# Substitutions in a nanobody against a Bacillaceae recombinase domain

An asparagine sits on a strand of the target among leucines and methionines, a polar side chain in a largely nonpolar patch. The target is a resolvase/invertase-type recombinase catalytic domain-containing protein from Bacillaceae, and the binder is a nanobody. All structures and changes in binding described here come from calculation, not experiment.

Target sequence: MKKQTKAFGYFLVEKEFAESNHEYYQQIFKGFEEICKHKNLKLVKVYEDRFSDESKPQPTKELCKLIRKKNKGDYLINFALGRYMIMSPDGQLEII

Starting nanobody: EVQLVESGGGLVQAGGSLRLSCVASGIDSSSNVLAWYRQPPGNERDWVATIFVGATYYADSVKGRFTVSRDNAKNTLYLQMNSLEPEDTATYYCWDGEHEIWGQGTLVTVSS

Predicted complex (target, then binder):
Amino acid sequence: MKKQTKAFGYFLVEKEFAESNHEYYQQIFKGFEEICKHKNLKLVKVYEDRFSDESKPQPTKELCKLIRKKNKGDYLINFALGRYMIMSPDGQLEII
Amino acid sequence: EVQLVESGGGLVQAGGSLRLSCVASGIDSSSNVLAWYRQPPGNERDWVATIFVGATYYADSVKGRFTVSRDNAKNTLYLQMNSLEPEDTATYYCWDGEHEIWGQGTLVTVSS
Repeated sequence: MKKQTKAFGYFLVEKEFAESNHEYYQQIFKGFEEICKHKNLKLVKVYEDRFSDESKPQPTKELCKLIRKKNKGDYLINFALGRYMIMSPDGQLEII
Repeated sequence: EVQLVESGGGLVQAGGSLRLSCVASGIDSSSNVLAWYRQPPGNERDWVATIFVGATYYADSVKGRFTVSRDNAKNTLYLQMNSLEPEDTATYYCWDGEHEIWGQGTLVTVSS
């Protein structure tokens, strides 16, 4: 029960990019897993918002679901700008 | 109860700048997801910008002109608006996605 601290991941991605760059896209998810393994965290889920050129990017739907699932003691990991941004429960931001 | 109060709106000439603030108050008022929206006169509320865990996100219409930031010590979300255009005229709302609450809005009018 009280074994491993949990982490929730988030990734906003352009739809055409995800479909056209399958291998790189998969590496992003592997990165979430590797970070959690190294930090001894349980990765609960990576939530993903997708947008297209015809729709405005709106990182709110899946992000809101993530926030509703997260508890106070959980980590947040955001992949953005080609990097992983890790928020610890005590408010410390780490960029890998 | 968490409350959001926007300020800093007003009348500004095209090409000008304005800085909006959104102060969060109340017990456990901190949030991991904060955003700005705007509602032009007679139109629906449109997303402007979001800040989440070290990253900022912008609507295409404001990218390069607007900057969202936060000061966690002051529980304040900011929107720096540069190179303002008449199309930026709207009521600007602060949104806290964690508490699912909106501010009351602050009016920005950009004259040509």

Numbering is sequential along each chain, not by an antibody scheme. The asparagine is the target's N78, which the binder meets with CDR2, while CDR3 lies against the target helix bearing C64, I67 and R68. Substitutions are always in the binder, and each candidate is compared with the parent sequence, the best design so far.

## N32D, Y57R and Y58Q

N32 in CDR1 rests on the target's L76. In CDR2, Y57 lies against the target's L12 and P59 and hydrogen-bonds to N78, while Y58 grazes P57. The combination is predicted to weaken binding. D32 gains a salt bridge to the target's K70, but R57 keeps only L12, and the binder's V53 loses the target's M87. These losses may outweigh the new charge pair.

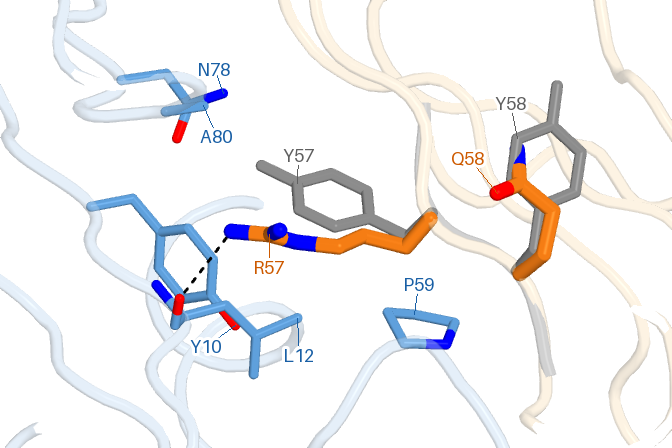
Y57R and Y58Q near the target's L12, P59 and N78, with old side chains gray, new ones orange and target residues blue. Dashes in these pictures mark polar contacts in a single prediction; the text goes by what most predictions agree on, which may be fewer bonds.

## V53Y

V53 in CDR2 nestles among the target's L76, N78, M85 and M87. Tyrosine is strongly disfavored by the calculation. No reliable complex emerges, perhaps because the ring is too large for the space valine fills.

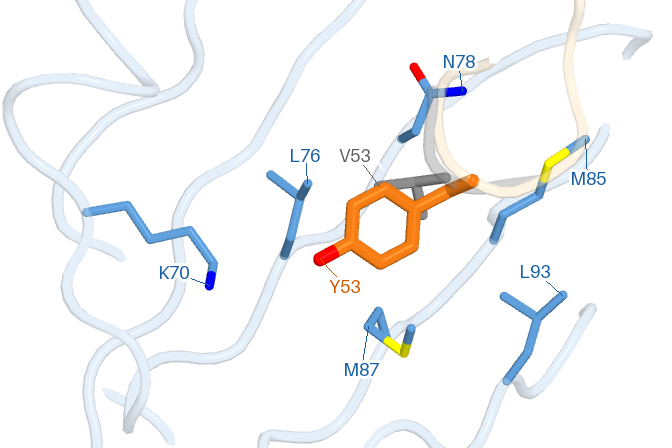
V53Y among the target's L76, N78, M85 and M87.

## Y57E

Glutamate replaces the tyrosine that spans the target's L12, P59 and N78. This candidate ranks far worse. E57 retains only L12, and the binder's V53 again loses the target's M87. A carboxylate is probably a poor match for the nonpolar surface under the ring.

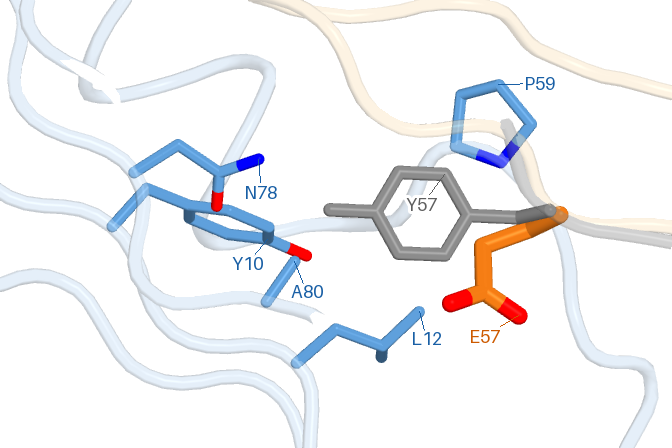
Y57E beside the target's L12, P59 and N78.

## F52T

F52 in CDR2 contacts the target's Y10, L63, L76 and N78, and its backbone hydrogen-bonds to N78. Threonine is predicted to be very damaging. The binder cannot be placed with confidence, and a side chain this short would likely leave the hydrophobic hollow unfilled.

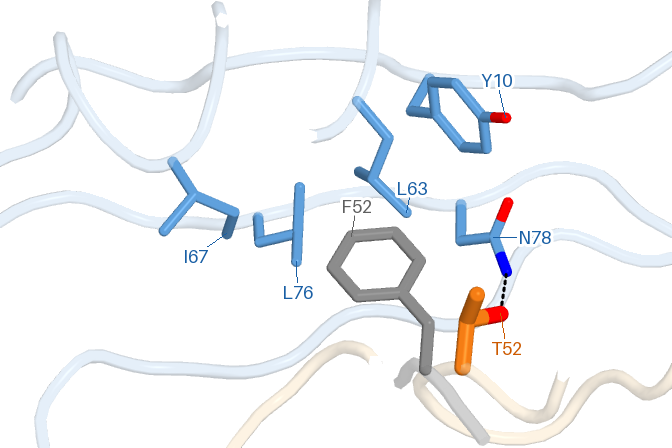
F52T with the target's Y10, L63, L76 and N78.

## N32D, T50V and G97W

N32 touches the target's L76, T50 in CDR2 touches P59, and G97 in CDR3 just reaches I67. Together the substitutions are predicted to weaken binding greatly. The model settles on no dependable arrangement. Tryptophan may crowd the helix, but its effect cannot be separated from the others.

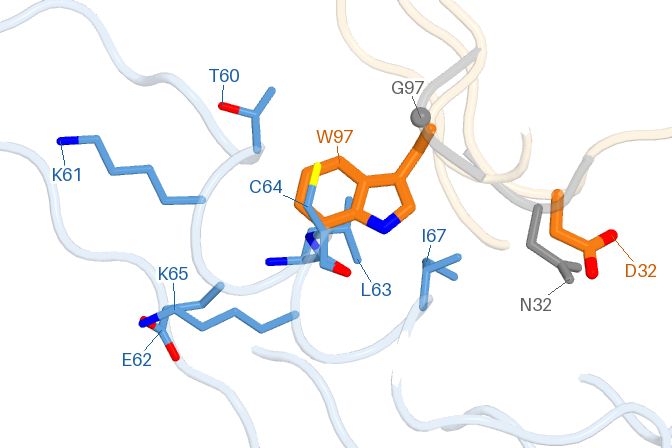
G97W and N32D overlaid on the parent's pose, with the target's L63, C64 and I67.

## E100Y

E100 in CDR3 forms a salt bridge with the target's R68. With tyrosine, the candidate ranks far worse. Its placement is uncertain, but a neutral ring cannot supply the charge pairing that presumably helps anchor this loop.

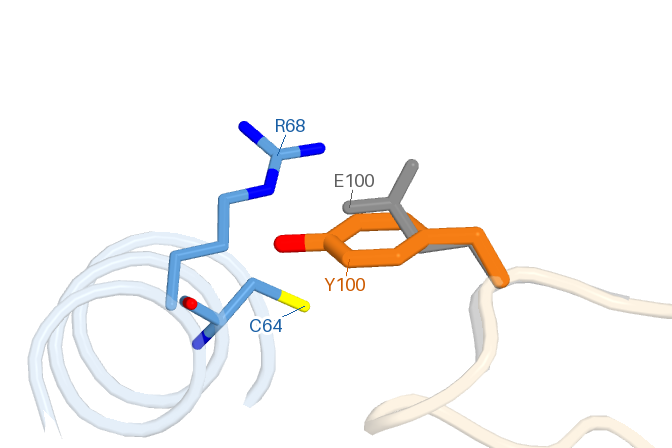
E100Y overlaid on the parent's pose, beside the target's C64 and R68.

## Y57R

Arginine is now the only substitution, replacing the tyrosine's contacts with the target's L12, P59 and N78. The candidate is predicted to bind more weakly. R57 holds only L12. Elsewhere the binder's A55 gains the target's M85, and framework W47 loses P59. Arginine's long chain may partly stand in for the ring, which would explain a milder penalty than glutamate's.

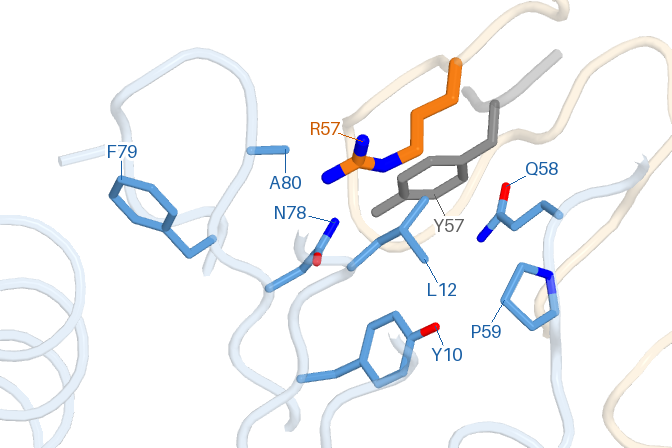
Y57R near the target's L12, P59 and N78.

## G97L

G97 has no side chain and only brushes the target's I67. Leucine is predicted to strengthen binding, and this candidate becomes the parent sequence. L97 lies against the target's L63 and C64, although the binder's W47 loses P59. The likely benefit is the burial of helix surface that glycine leaves uncovered.

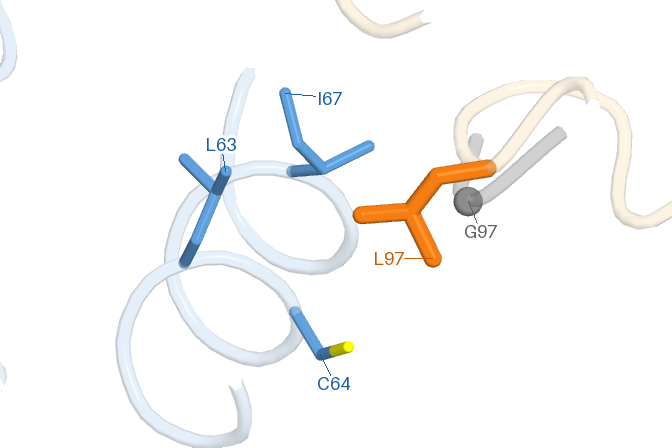
G97L against the target's L63, C64 and I67.

## V33I, Y58P and L97G

In the new parent, V33 in CDR1 touches the target's L63 and I67, Y58 skims P57, and L97 covers L63 and C64. The calculation strongly disfavors this set. I33 keeps valine's partners, but G97 gives up leucine's, and P58 makes no lasting contact. In the framework, Y37 loses a hydrogen bond to the target's Q58 and W47 loses K56. Removing leucine probably contributes, and proline may also distort CDR2.

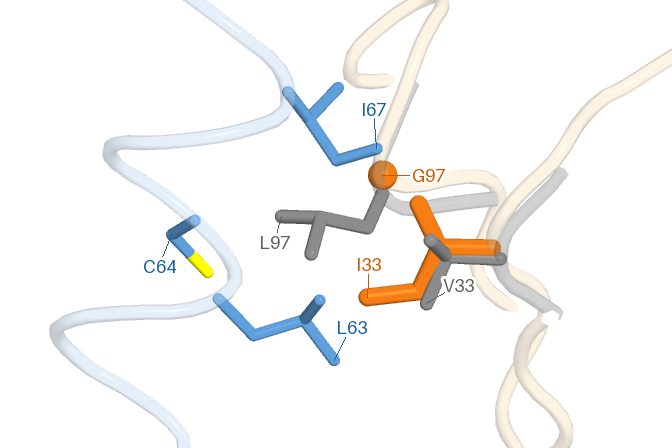
V33I and L97G beside the target's L63, C64 and I67.

## F52Y, G54T and L97M

F52 sits against the target's Y10, L63 and N78, G54 in CDR2 lightly touches M85 and L93, and L97 meets L63 and C64. The candidate is predicted to bind much more weakly. No trustworthy structure results, so the cause is open. A buried hydroxyl at 52 and crowding at 54 are both plausible.

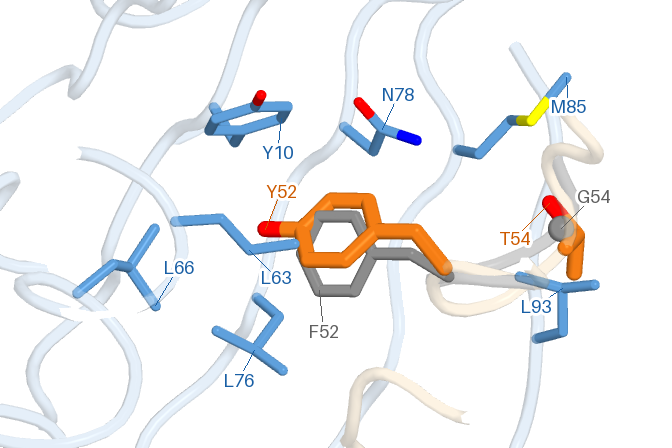
F52Y and G54T overlaid on the parent's pose, with the target's Y10, L63, N78, M85 and L93.

## Y57L, Y58L and E98S

Y57 engages the target's L12, P59 and N78, Y58 grazes P57, and E98 in CDR3 leans on I67. This combination ranks far worse. The binding geometry is unresolved. Leucine at 57 cannot hydrogen-bond through its side chain, though the other substitutions may matter too.

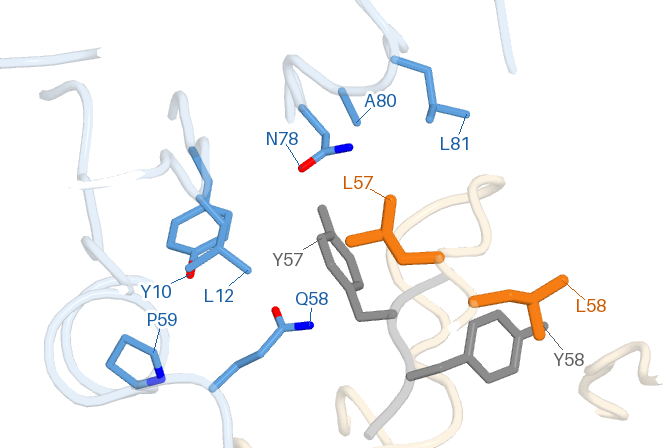
Y57L and Y58L near the target's L12, P59 and N78.

## Y57F

Phenylalanine removes only the hydroxyl from the tyrosine that contacts the target's L12, P59 and N78. The change is predicted to be highly damaging. F57 keeps L12 but loses P59 and the N78 hydrogen bond, and the binder's Y37 loses its bond to the target's Q58. The hydroxyl seems to position the ring as well as to bond.

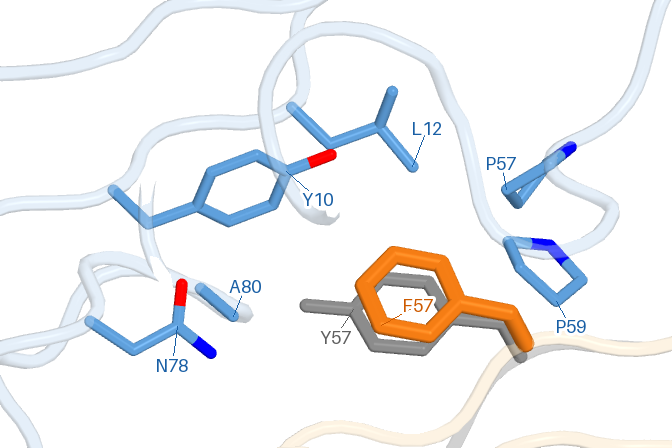
Y57F with the target's L12, P59 and N78.

## S30R, Y58M and E98D

S30 in CDR1 has no steady partner, Y58 skims the target's P57, and E98 touches I67. The calculation favors this candidate, which becomes the parent sequence. R30 just reaches the target's P89 and G91, while M58 and D98 keep their predecessors' contacts. The binder's F52 regains the target's L76, and L97 adds I67. A snugger fit may explain the gain, but no single substitution can be credited.

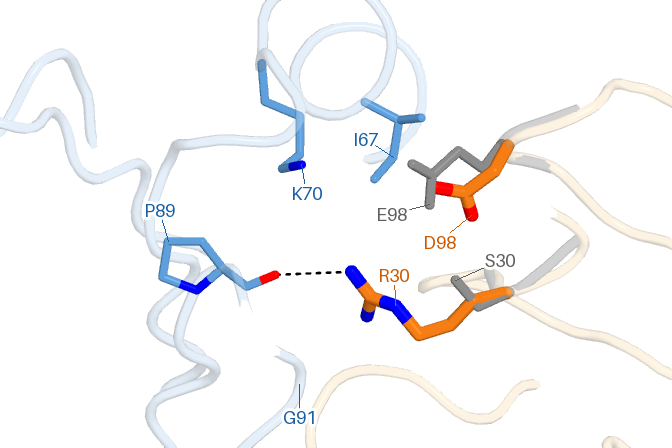
E98D and S30R with the target's I67, P89 and G91.

## D28S

D28 in CDR1 makes marginal contact with the target's K72. Serine is predicted to be advantageous and is carried into the parent sequence. S28 has no persistent target partner, so the contacts do not explain the improvement.

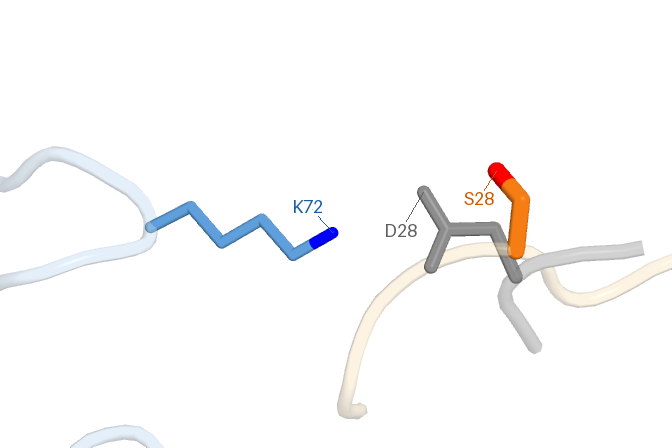
D28S near the target's K72.

## V53E, Y57F and E100D

V53 lies among the target's L76, N78, M85 and M87, Y57 bonds to N78, and E100 pairs with R68. The set is predicted to weaken binding severely. No credible complex is obtained. Y57F was already costly alone in an earlier parent, and a charge among nonpolar residues at 53 or a shorter reach at 100 could add to that.

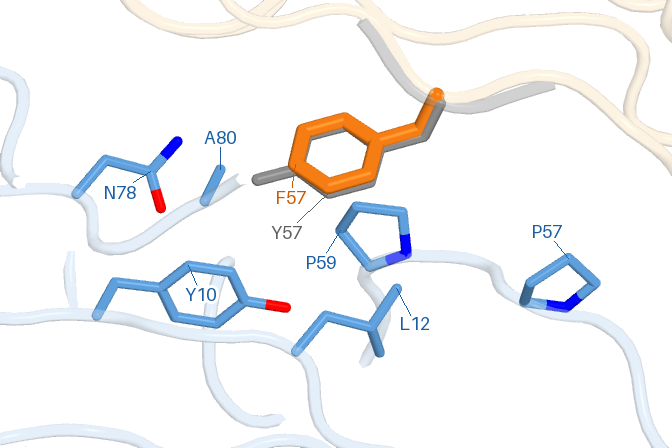
Y57F overlaid on the parent's pose, near the target's L12, P59 and N78.

## Y57S

Serine offers a hydroxyl without the ring that lies on the target's L12 and P59 and reaches toward N78. It ranks far worse. S57 only brushes L12, and the binder shifts: framework D46 loses a salt bridge to the target's K56, and T50 loses P59. A hydroxyl apparently needs tyrosine's length to be useful here.

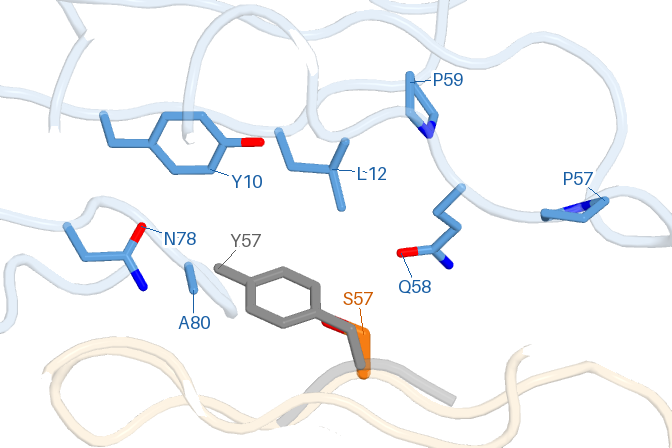
Y57S near the target's L12, P59 and N78.

## F52P

Proline replaces the phenylalanine that contacts the target's Y10, L63 and L76 and bonds through its backbone to N78. The candidate is strongly disfavored. The model finds no convincing placement. Proline removes both the aromatic ring and the backbone NH, and either loss could disrupt the fit.

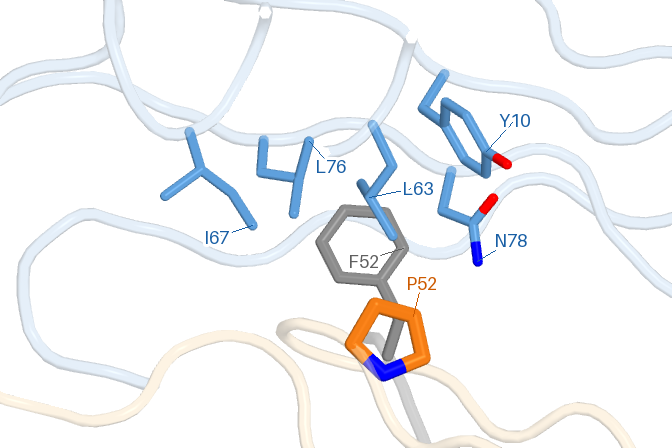
F52P among the target's Y10, L63, L76 and N78.

## D98N

D98 rests against the target's I67. Asparagine, similar in size but neutral, is predicted to weaken binding. N98 keeps I67, but the binder's L97 loses the target's L63, and R30 loses a hydrogen bond that the parent makes to the backbone of the target's P89. The charge may help indirectly by holding the loops in position.

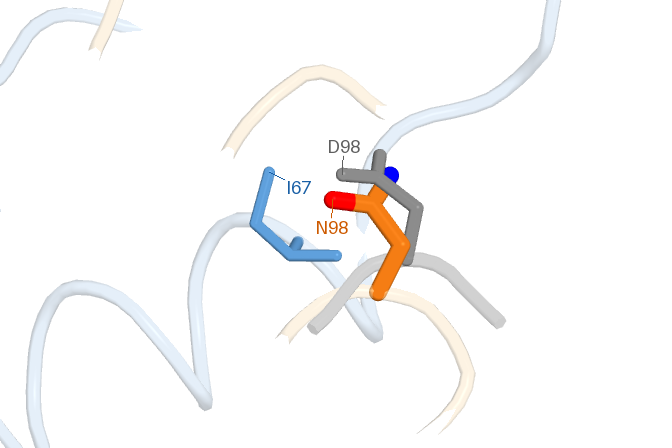
D98N beside the target's I67.

## The resulting design

The best design carries D28S, S30R, Y58M, G97L and E98D. It ranks far better than the starting nanobody, and its interface is predicted with confidence.

Final sequence: EVQLVESGGGLVQAGGSLRLSCVASGISSRSNVLAWYRQPPGNERDWVATIFVGATYMADSVKGRFTVSRDNAKNTLYLQMNSLEPEDTATYYCWDLDHEIWGQGTLVTVSS

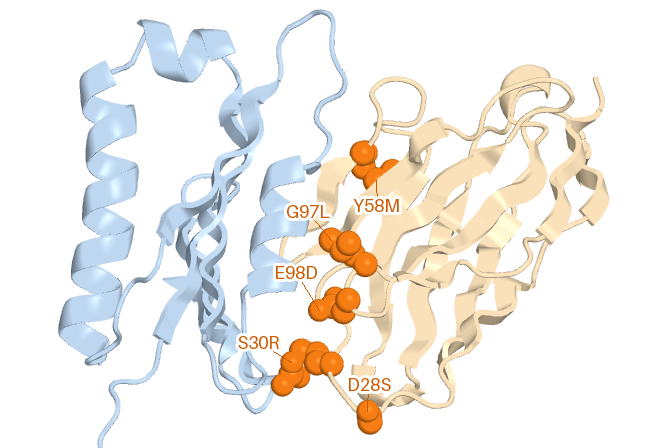
The final complex, with the target pale blue, the binder pale orange and side chains that differ from the start as orange spheres.

## What the predictions favor against this target

The predictions favor a CDR2 fitted closely around the target's N78. Binder position 52 suits phenylalanine, which reaches the target's Y10, L63 and L76, and position 53 suits a compact valine against L76, M85 and M87. Position 57 calls for tyrosine, with its ring on the target's L12 and P59 and its hydroxyl directed at N78. Every replacement tried there ranks worse.

Along the target helix, the calculation prefers leucine at binder position 97 to cover L63, C64 and I67, aspartate over asparagine at 98, and glutamate at 100 to pair with R68. Around the edge, the modelled binder uses R30 to bond to the backbone of the target's P89, and framework Y37, D46 and W47 to hold the loop from K56 to Q58. Positions 28, 30 and 58 leave room for variation.

The predictions argue against a small residue or proline at 52, a bulky ring at 53, losing either ring or hydroxyl at 57, returning to glycine at 97, and replacing the acid at 100 with a neutral ring.